# Reading a Helical Face: A Minibinder Against Putative Aconitase Subunit 2

## The surface under the binder

The surface our binder covers is mostly the side of a few helices, greasy and aromatic in the middle, with strands along one edge and charged residues around the rim. It belongs to putative aconitase subunit 2 from Bacillales, and the sequence here may be just one domain of it. The binder is a 78-residue minibinder. Every structure and every binding effect we discuss is a computer prediction; nothing here has been measured in a laboratory.

Target sequence: MNKIKNVIPIQKAFGDPITSDVVVLTGGFSPRYHLNRVTGEFSVEGHPIDGQKVSGKILVCDYARGGIAAGWALNMLKDKGFAPSALVFMKANPVMVQGAIFADIPIAEGFDEAYFELLKQSTRITLDAEKKQIIIES

Starting binder: DELDEEIEKMLNKMSPKFRKMYRKMYRKKMRELLGEDAEFDDSDEMLNMWMKKNYKKVFKFLGLEKNPEEFFKLILKD

Folding the sequences together gives this model.
Amino acid sequence: MNKIKNVIPIQKAFGDPITSDVVVLTGGFSPRYHLNRVTGEFSVEGHPIDGQKVSGKILVCDYARGGIAAGWALNMLKDKGFAPSALVFMKANPVMVQGAIFADIPIAEGFDEAYFELLKQSTRITLDAEKKQIIIES
Amino acid sequence: DELDEEIEKMLNKMSPKFRKMYRKMYRKKMRELLGEDAEFDDSDEMLNMWMKKNYKKVFKFLGLEKNPEEFFKLILKD
Repeated sequence: MNKIKNVIPIQKAFGDPITSDVVVLTGGFSPRYHLNRVTGEFSVEGHPIDGQKVSGKILVCDYARGGIAAGWALNMLKDKGFAPSALVFMKANPVMVQGAIFADIPIAEGFDEAYFELLKQSTRITLDAEKKQIIIES
Repeated sequence: DELDEEIEKMLNKMSPKFRKMYRKMYRKKMRELLGEDAEFDDSDEMLNMWMKKNYKKVFKFLGLEKNPEEFFKLILKD
């Protein structure tokens, strides 16, 4: 079988291409609940990344949580330098897309759930919005 | 065009609170592009143009360019 499958297709994407460390959070993501707005750190009790800085990470999640206030939280985090470098969802929501695009945070939606295990094993990825793909770098 | 008109209608109904938040983001973006000490047009007209440009990106992402009213229904739920 061809092993050029370090490439993960995505259905929708926005932003300049970006290569960064990746972190995977299964389940719903809310910037209000999973990020500490005072310290700029992940707030995910029991997870290995808890307390690590959010900046410099491409955050991969199952789905987006929250209403308009959660989307605006991204903009405020970006102002403080605490926002993730990019967001990747299996299923985004309209307010998160709005928040990310207005904040110039690259965002992608629609990778197949079968890729979660591959992404969990990865350390760095490239999100290429123009080609609508994720490249596993390491 | 039709998408422009629908976005303009939404912008005209936007609450002062959200409009203030957008203006802060617009000012920050302009300073990033032009420099911290730069002067730039901060009129309501320019803010509206900037917001419309970004909403077009949002609608393109969501696949709602021909049905923008669906987006407004979704965000007004909150």

On the target, Trp72, Gln98 and Phe102 form the middle of the site. Ile68 and Pro94 lie toward one side, Asn75, Lys78, Asp79 and Asp104 supply polarity and charge, and Lys12 to Phe14 and Ile107 to Glu109 are the strands. The binder answers with helices two, three and four. Its Phe61 touches the most target residues, including both strands.

Each round modifies the best design so far, and a change is carried forward only if predicted binding improves.

## Helices two to four over the middle of the site

Round 1 makes three substitutions: phenylalanine in place of Tyr22 on helix two, valine in place of Leu62 on helix three, and glutamate in place of Asp78 at the tail. Predicted binding is essentially unchanged, so the starting design stays. Tyr22 touches the target's Trp72 and Phe102 and hydrogen-bonds to its Gln98; phenylalanine keeps the aromatic contacts and loses the bond. Valine, being smaller, gives up Pro94 but holds Val97. Residue 78 has only marginal contact with Ile68 either way. Probably the retained greasy contacts matter more than what is lost.

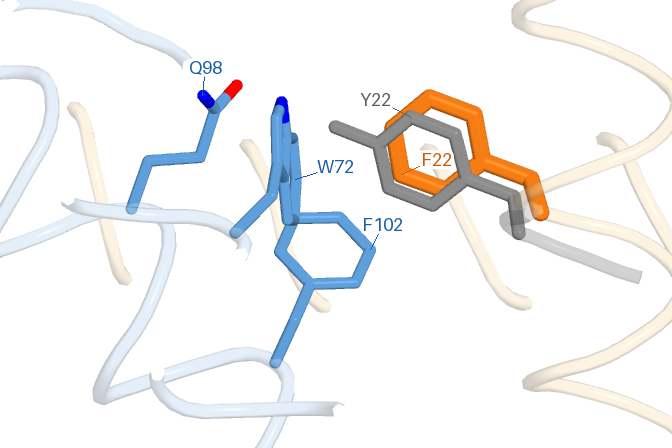
Phenylalanine (orange) replaces the binder's Tyr22 (gray) near the target's Trp72, Gln98 and Phe102 (blue). In every panel, a dashed line is a polar contact in that particular model; the description keeps to bonds found in a majority of the models.

Round 2 puts leucine in place of Met25 on helix two, histidine in place of Phe71 on helix four, and threonine in place of Asp78. Again the predicted effect is close to neutral, and the starting design remains the best. Met25 reaches the target's Trp72, Asn75 and Phe102, whereas leucine keeps only Phe102. Histidine still touches Pro94 and now hydrogen-bonds to Gln98, which may offset some lost contact. Threonine 78 has no lasting contact.

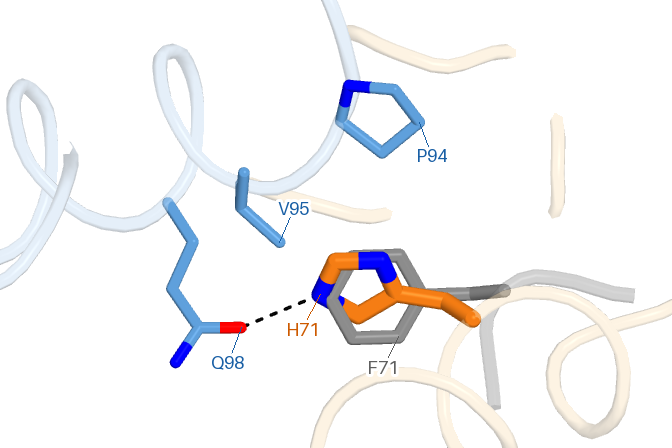
Histidine in place of Phe71, with the target's Pro94, Val95 and Gln98.

Round 3 is a single substitution on helix three, phenylalanine in place of Tyr55. The predicted effect is positive, and this becomes the best design so far. Tyr55 lies against the target's Gln98 and Phe102; phenylalanine keeps Phe102 and drops Gln98. Nearby, the binder's Tyr22 gains contact with Gln98 and loses Trp72. A plausible reason is that a purely greasy ring suits Phe102 better than one carrying a polar hydroxyl.

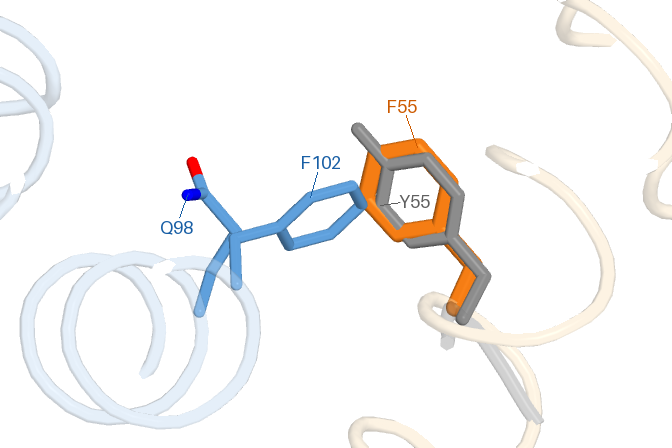
Phenylalanine in place of Tyr55, beside the target's Gln98 and Phe102.

## Around Phe102 and its neighbors

Round 4 combines arginine in place of Met25, glutamine in place of Asn54 on helix three, and tyrosine in place of Phe55, which undoes the last gain. Predicted binding is reduced, and the design with Phe55 stays. Arginine forms a salt bridge with the target's Asp79 and hydrogen-bonds to the backbone of Asn75, but contact with Trp72 is gone. Glutamine still touches Phe102, and Tyr55 recovers Gln98 with a hydrogen bond. The new polar contacts evidently don't compensate, though the round cannot say which substitution costs most.

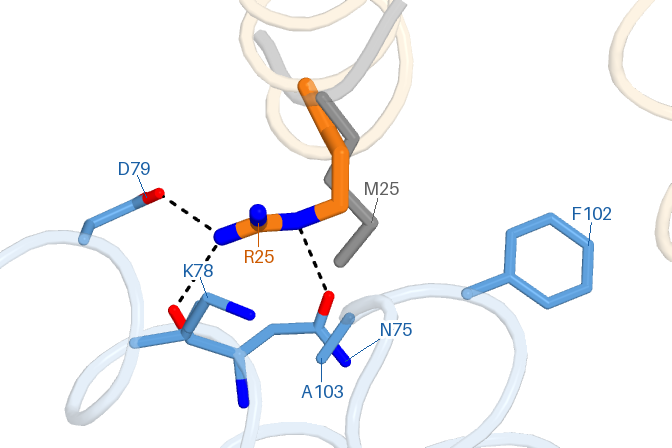
Arginine in place of Met25, with the target's Asn75, Lys78, Asp79, Phe102 and Ala103.

Round 5 brings in tyrosine for Met51 and phenylalanine for Leu62, both on helix three, and threonine for Leu74 on helix four. The predicted effect is strongly negative, and the best design so far is kept. Tyrosine 51 makes firmer contact with the target's Phe102, and phenylalanine 62 adds Lys12 to Pro94 and Val97. Threonine, however, loses Leu74's contact with Pro94, and the binder's Phe71 loses Gln98. The shorter, more polar threonine may be part of the problem, but the three are not separated.

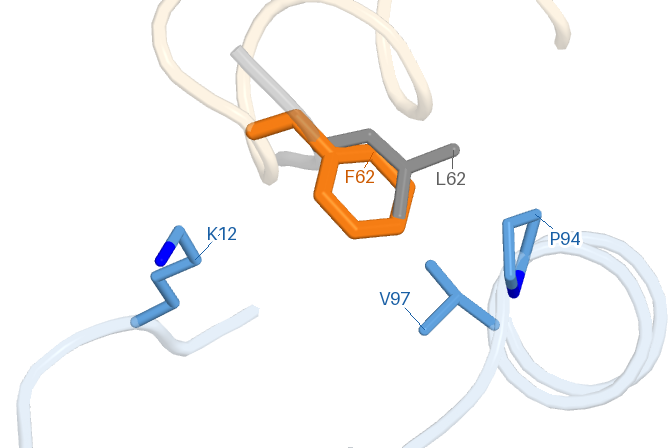
Phenylalanine in place of Leu62, with the target's Lys12, Pro94 and Val97.

Round 6 tries histidine in place of Tyr22, tryptophan in place of Asn54, and tryptophan in place of Phe71. Predicted binding is much reduced, and nothing is carried forward. Yet the contacts look respectable: histidine keeps its hydrogen bond to the target's Gln98 and its contact with Phe102, tryptophan 54 adds Ile101 to Phe102, and tryptophan 71 still meets Pro94 and Gln98. They don't explain a loss this large. Fitting two bulky tryptophans may carry a cost, but that is a guess.

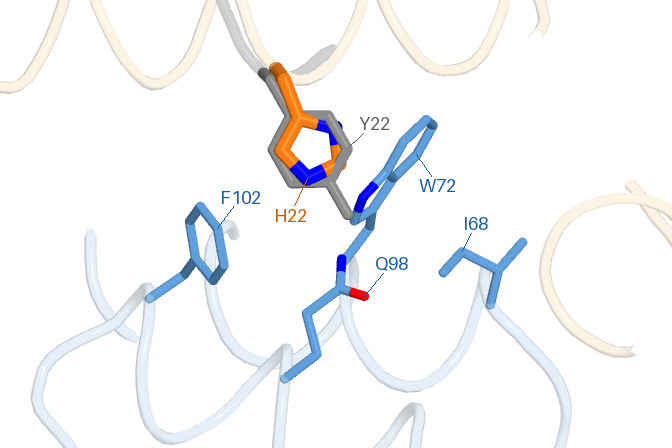
Histidine in place of Tyr22, with the target's Ile68, Trp72, Gln98 and Phe102.

## The side facing Pro94 and Trp72

Round 7 places leucine at Met10 on helix one, methionine at Phe18 on helix two, and isoleucine at Leu74. Predicted binding is about the same, so the best design so far stands. Residue 10 has no lasting contact with the target before or after. Phe18 touches the target's Ile68 and Trp72; methionine keeps Trp72 alone. Isoleucine retains Leu74's contact with Pro94, as might be expected from a greasy side chain of equal size.

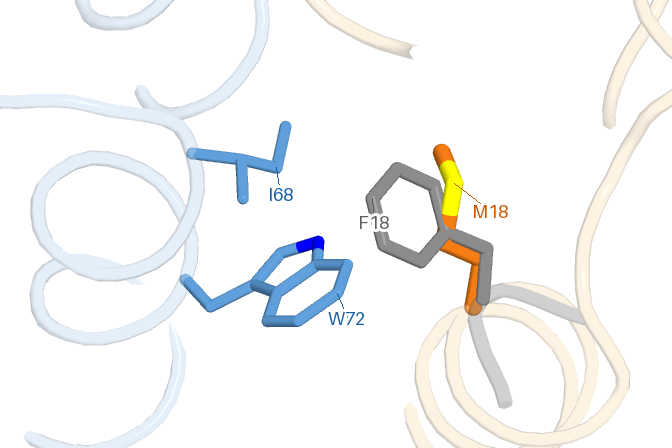
Methionine in place of Phe18, near the target's Ile68 and Trp72.

Round 8 tests Leu74 by itself, with phenylalanine in its place. No real change in predicted binding follows, and leucine stays. Both side chains rest on the target's Pro94. The larger ring brings no additional contact, which may be why it brings no gain.

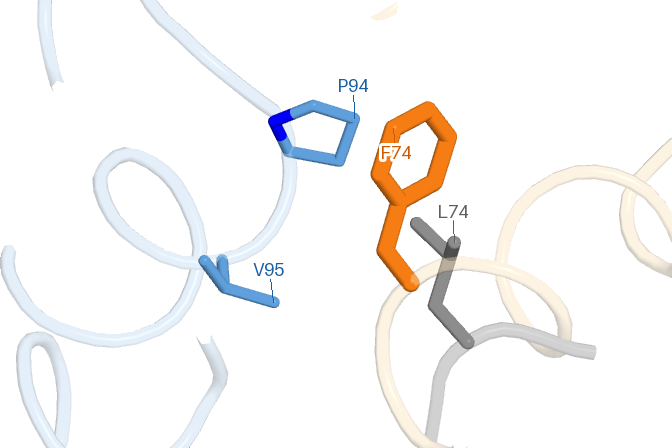
Phenylalanine in place of Leu74, with the target's Pro94 and Val95.

Round 9 is also a single substitution, glutamine in place of Asn54. It is predicted to be neutral, and asparagine is retained. Each side chain touches the target's Phe102, and the binder's Lys57 picks up Phe14. The two are chemically alike, differing mainly in length, so a small effect makes sense. Alone, then, glutamine gives no sign of causing the loss in round 4.

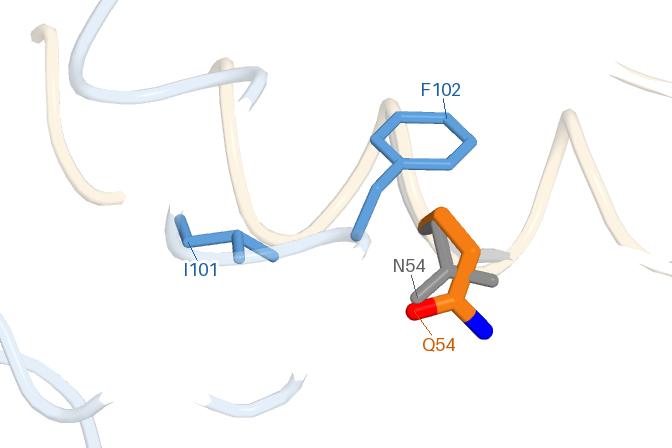
Glutamine in place of Asn54, with the target's Ile101 and Phe102.

## Along helix two, from Asn75 to Asp79

Round 10 sets histidine at Tyr22, leucine at Met25, and lysine at Trp50 on helix three. The predicted effect is negative, and the best design so far is unchanged. Histidine now hydrogen-bonds to the target's Asn75 instead of Gln98. Leucine trades Trp72 and Phe102 for Lys78 and Asp79, keeping Asn75. Trp50's contact with Phe102 disappears altogether with lysine. Swapping an aromatic ring for a charged chain probably hurts here, though the other two changes may share the blame.

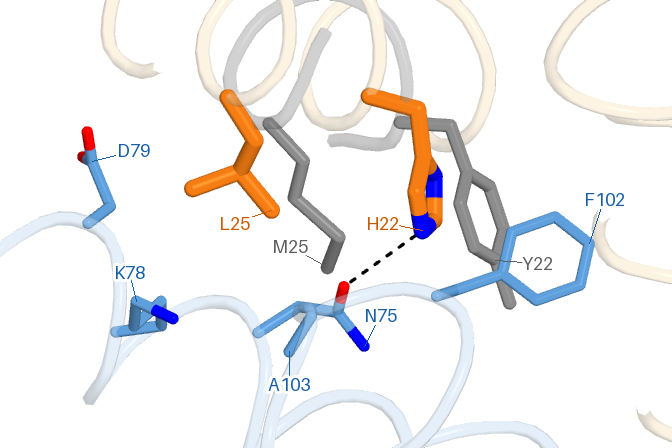
Leucine in place of Met25 and histidine in place of Tyr22, with the target's Asn75, Lys78, Asp79, Phe102 and Ala103.

Round 11 changes Phe18 to leucine, Lys28 on helix two to glutamate, and Asn54 to histidine. Predicted binding holds level, and none of the three is adopted. Leucine keeps the target's Trp72 but not Ile68, and histidine still touches Phe102. Lys28 forms a salt bridge with Asp79, whereas glutamate sets like charge beside it. That this shows no net cost suggests the salt bridge contributes little, or that another change offsets it.

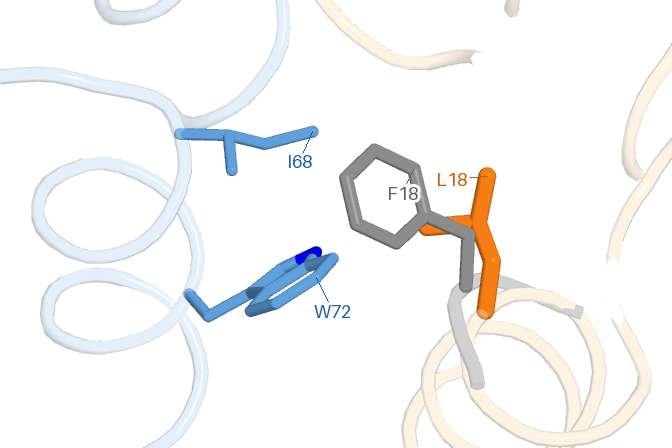
Leucine in place of Phe18, with the target's Ile68 and Trp72.

Round 12 returns to Leu74 with isoleucine alone. The prediction barely moves, and leucine remains. Contact with the target's Pro94 is preserved, consistent with a position that accepts greasy side chains of differing shape.

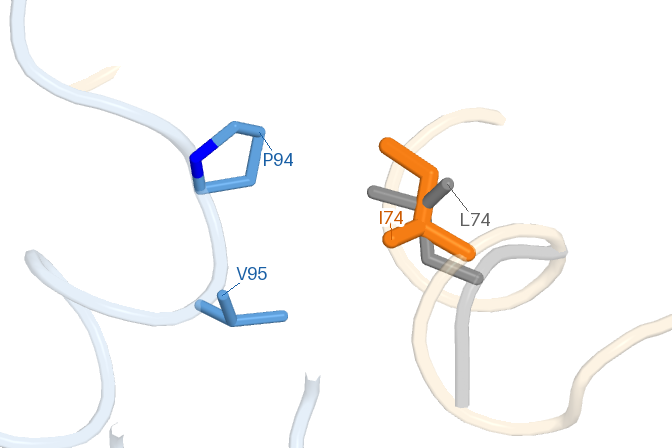
Isoleucine in place of Leu74, beside the target's Pro94 and Val95.

Round 13 isolates phenylalanine in place of Tyr22. This too is predicted to be neutral, and tyrosine stays. The hydrogen bond to the target's Gln98 is lost, while contact with Gln98 and Phe102 persists. The aromatic ring seems to matter more here than the hydroxyl.

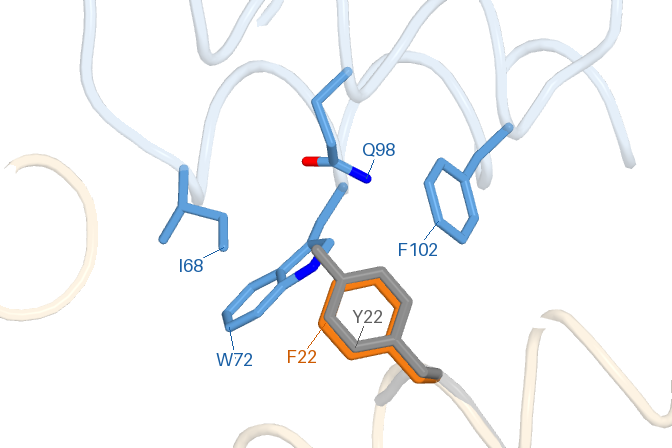
Phenylalanine in place of Tyr22, with the target's Ile68, Trp72, Gln98 and Phe102.

## From Gln98 out to the rim

Round 14 joins isoleucine in place of Tyr22, methionine in place of Val58 on helix three, and tyrosine in place of Phe71. Predicted binding drops sharply, and the best design so far is kept. Isoleucine loses the target's Gln98 and gains Trp72. Methionine holds Gln98 but loses Ile101 and Phe102. Tyrosine 71 even adds a hydrogen bond to Gln98. The lost greasy contacts at position 58 may contribute, but the round doesn't isolate them.

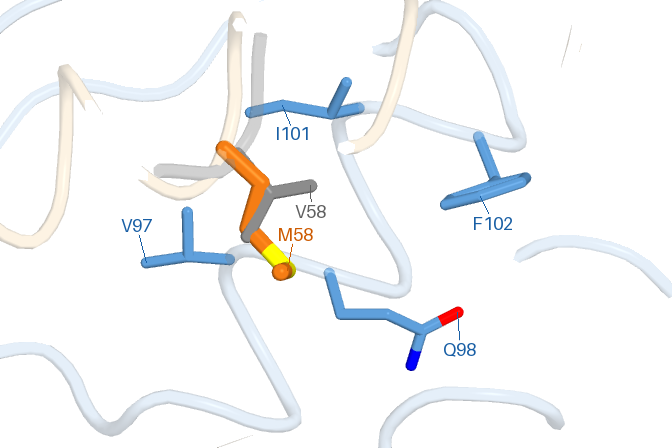
Methionine in place of Val58, with the target's Val97, Gln98, Ile101 and Phe102.

Round 15 substitutes glutamine for Lys28, alanine for Met46 and leucine for Phe59, the last two on helix three. Predicted binding is improved, and all three are carried forward in a new best design. Glutamine gives up the salt bridge with the target's Asp79, stays in touch with that residue, and hydrogen-bonds to the backbone of Asn75. Positions 46 and 59 have no lasting target contact before or after, so the contacts cannot reveal their share. The new hydrogen bond may help, but the credit belongs to the set.

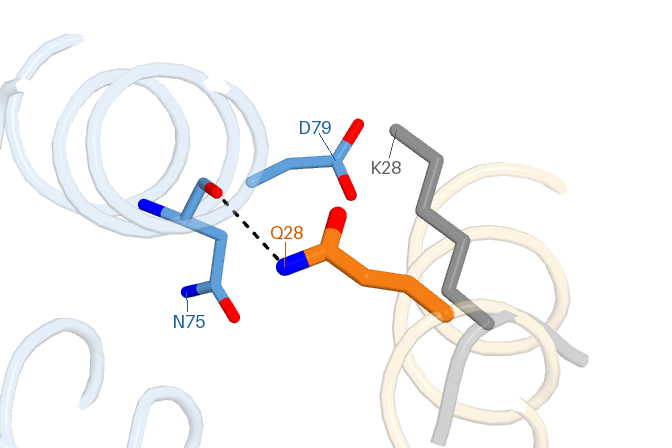
Glutamine in place of Lys28, with the target's Asn75 and Asp79.

Round 16 puts glutamate in place of Leu62. Perhaps surprisingly, predicted binding is unchanged, and leucine stays. Glutamate keeps the target's Pro94, loses Val97, and sits near the like-charged Glu109. Several neighboring contacts shift, some gained and some lost, which may balance the cost; the contacts don't settle it.

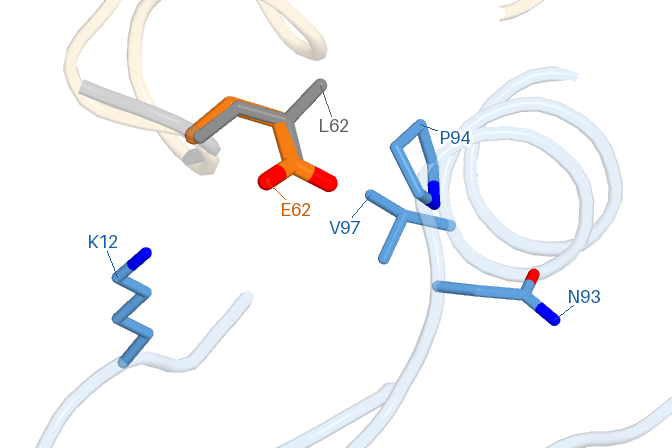
Glutamate in place of Leu62, with the target's Lys12, Asn93, Pro94 and Val97.

Round 17 works along helix two, with alanine in place of Met25, tyrosine in place of Lys29, and arginine in place of Glu32. The predicted effect is neutral, so the design from round 15 remains the best. Alanine, much smaller, keeps the target's Trp72 but loses Asn75. Tyrosine abandons Lys29's salt bridge with Asp104, while arginine gains one with Asp79, despite lying near the like-charged Lys78. One salt bridge may roughly pay for the other.

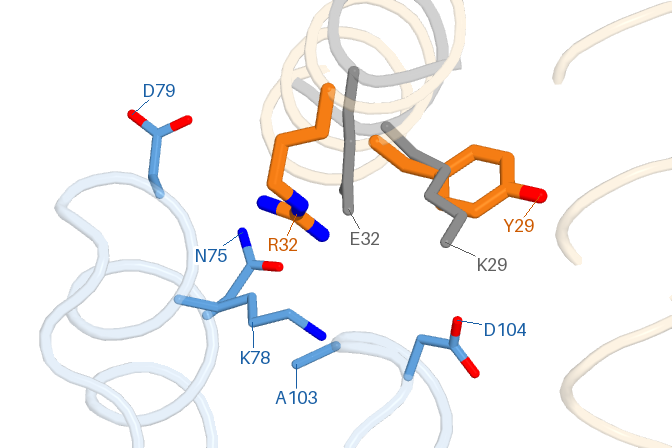
Arginine in place of Glu32 and tyrosine in place of Lys29, with the target's Asn75, Lys78, Asp79, Ala103 and Asp104.

The overall best is therefore the round 15 design, carrying Phe55, Gln28, Ala46 and Leu59, with predicted binding better than the start.

Final binder: DELDEEIEKMLNKMSPKFRKMYRKMYRQKMRELLGEDAEFDDSDEALNMWMKKNFKKVLKFLGLEKNPEEFFKLILKD

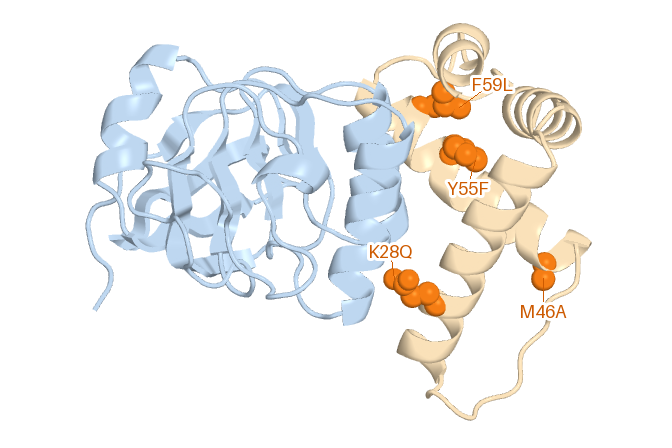
The whole final complex, target pale blue and binder pale orange, with side chains changed from the start as orange spheres.

## What this target wants from a binder

The predictions favor a greasy, largely aromatic center. Opposite the target's Phe102, phenylalanine at binder position 55 is the clearest lesson, because that substitution is tested alone. At 22, phenylalanine and tyrosine serve equally; histidine and isoleucine appear only in losing combinations. Phe61 spans the most target residues and is never varied, so keeping it is prudent rather than proven. Trp50 and Val58 also deserve caution, since lysine and methionine there belong to losing sets.

Against the target's Pro94, position 74 accepts leucine, isoleucine or phenylalanine, while threonine comes with a large loss in a mixed round. Position 62 is more forgiving than its contacts suggest, since even glutamate is neutral. Position 54 takes asparagine or glutamine; tryptophan there is seen only in a losing set.

Near Asn75 and Asp79, a polar side chain at 28 fits, and glutamine belongs to a winning set. Salt bridges at this rim look replaceable. What the predictions advise against is trading central greasy contacts for charge, or assuming that an extra hydrogen bond or a bigger ring will improve binding.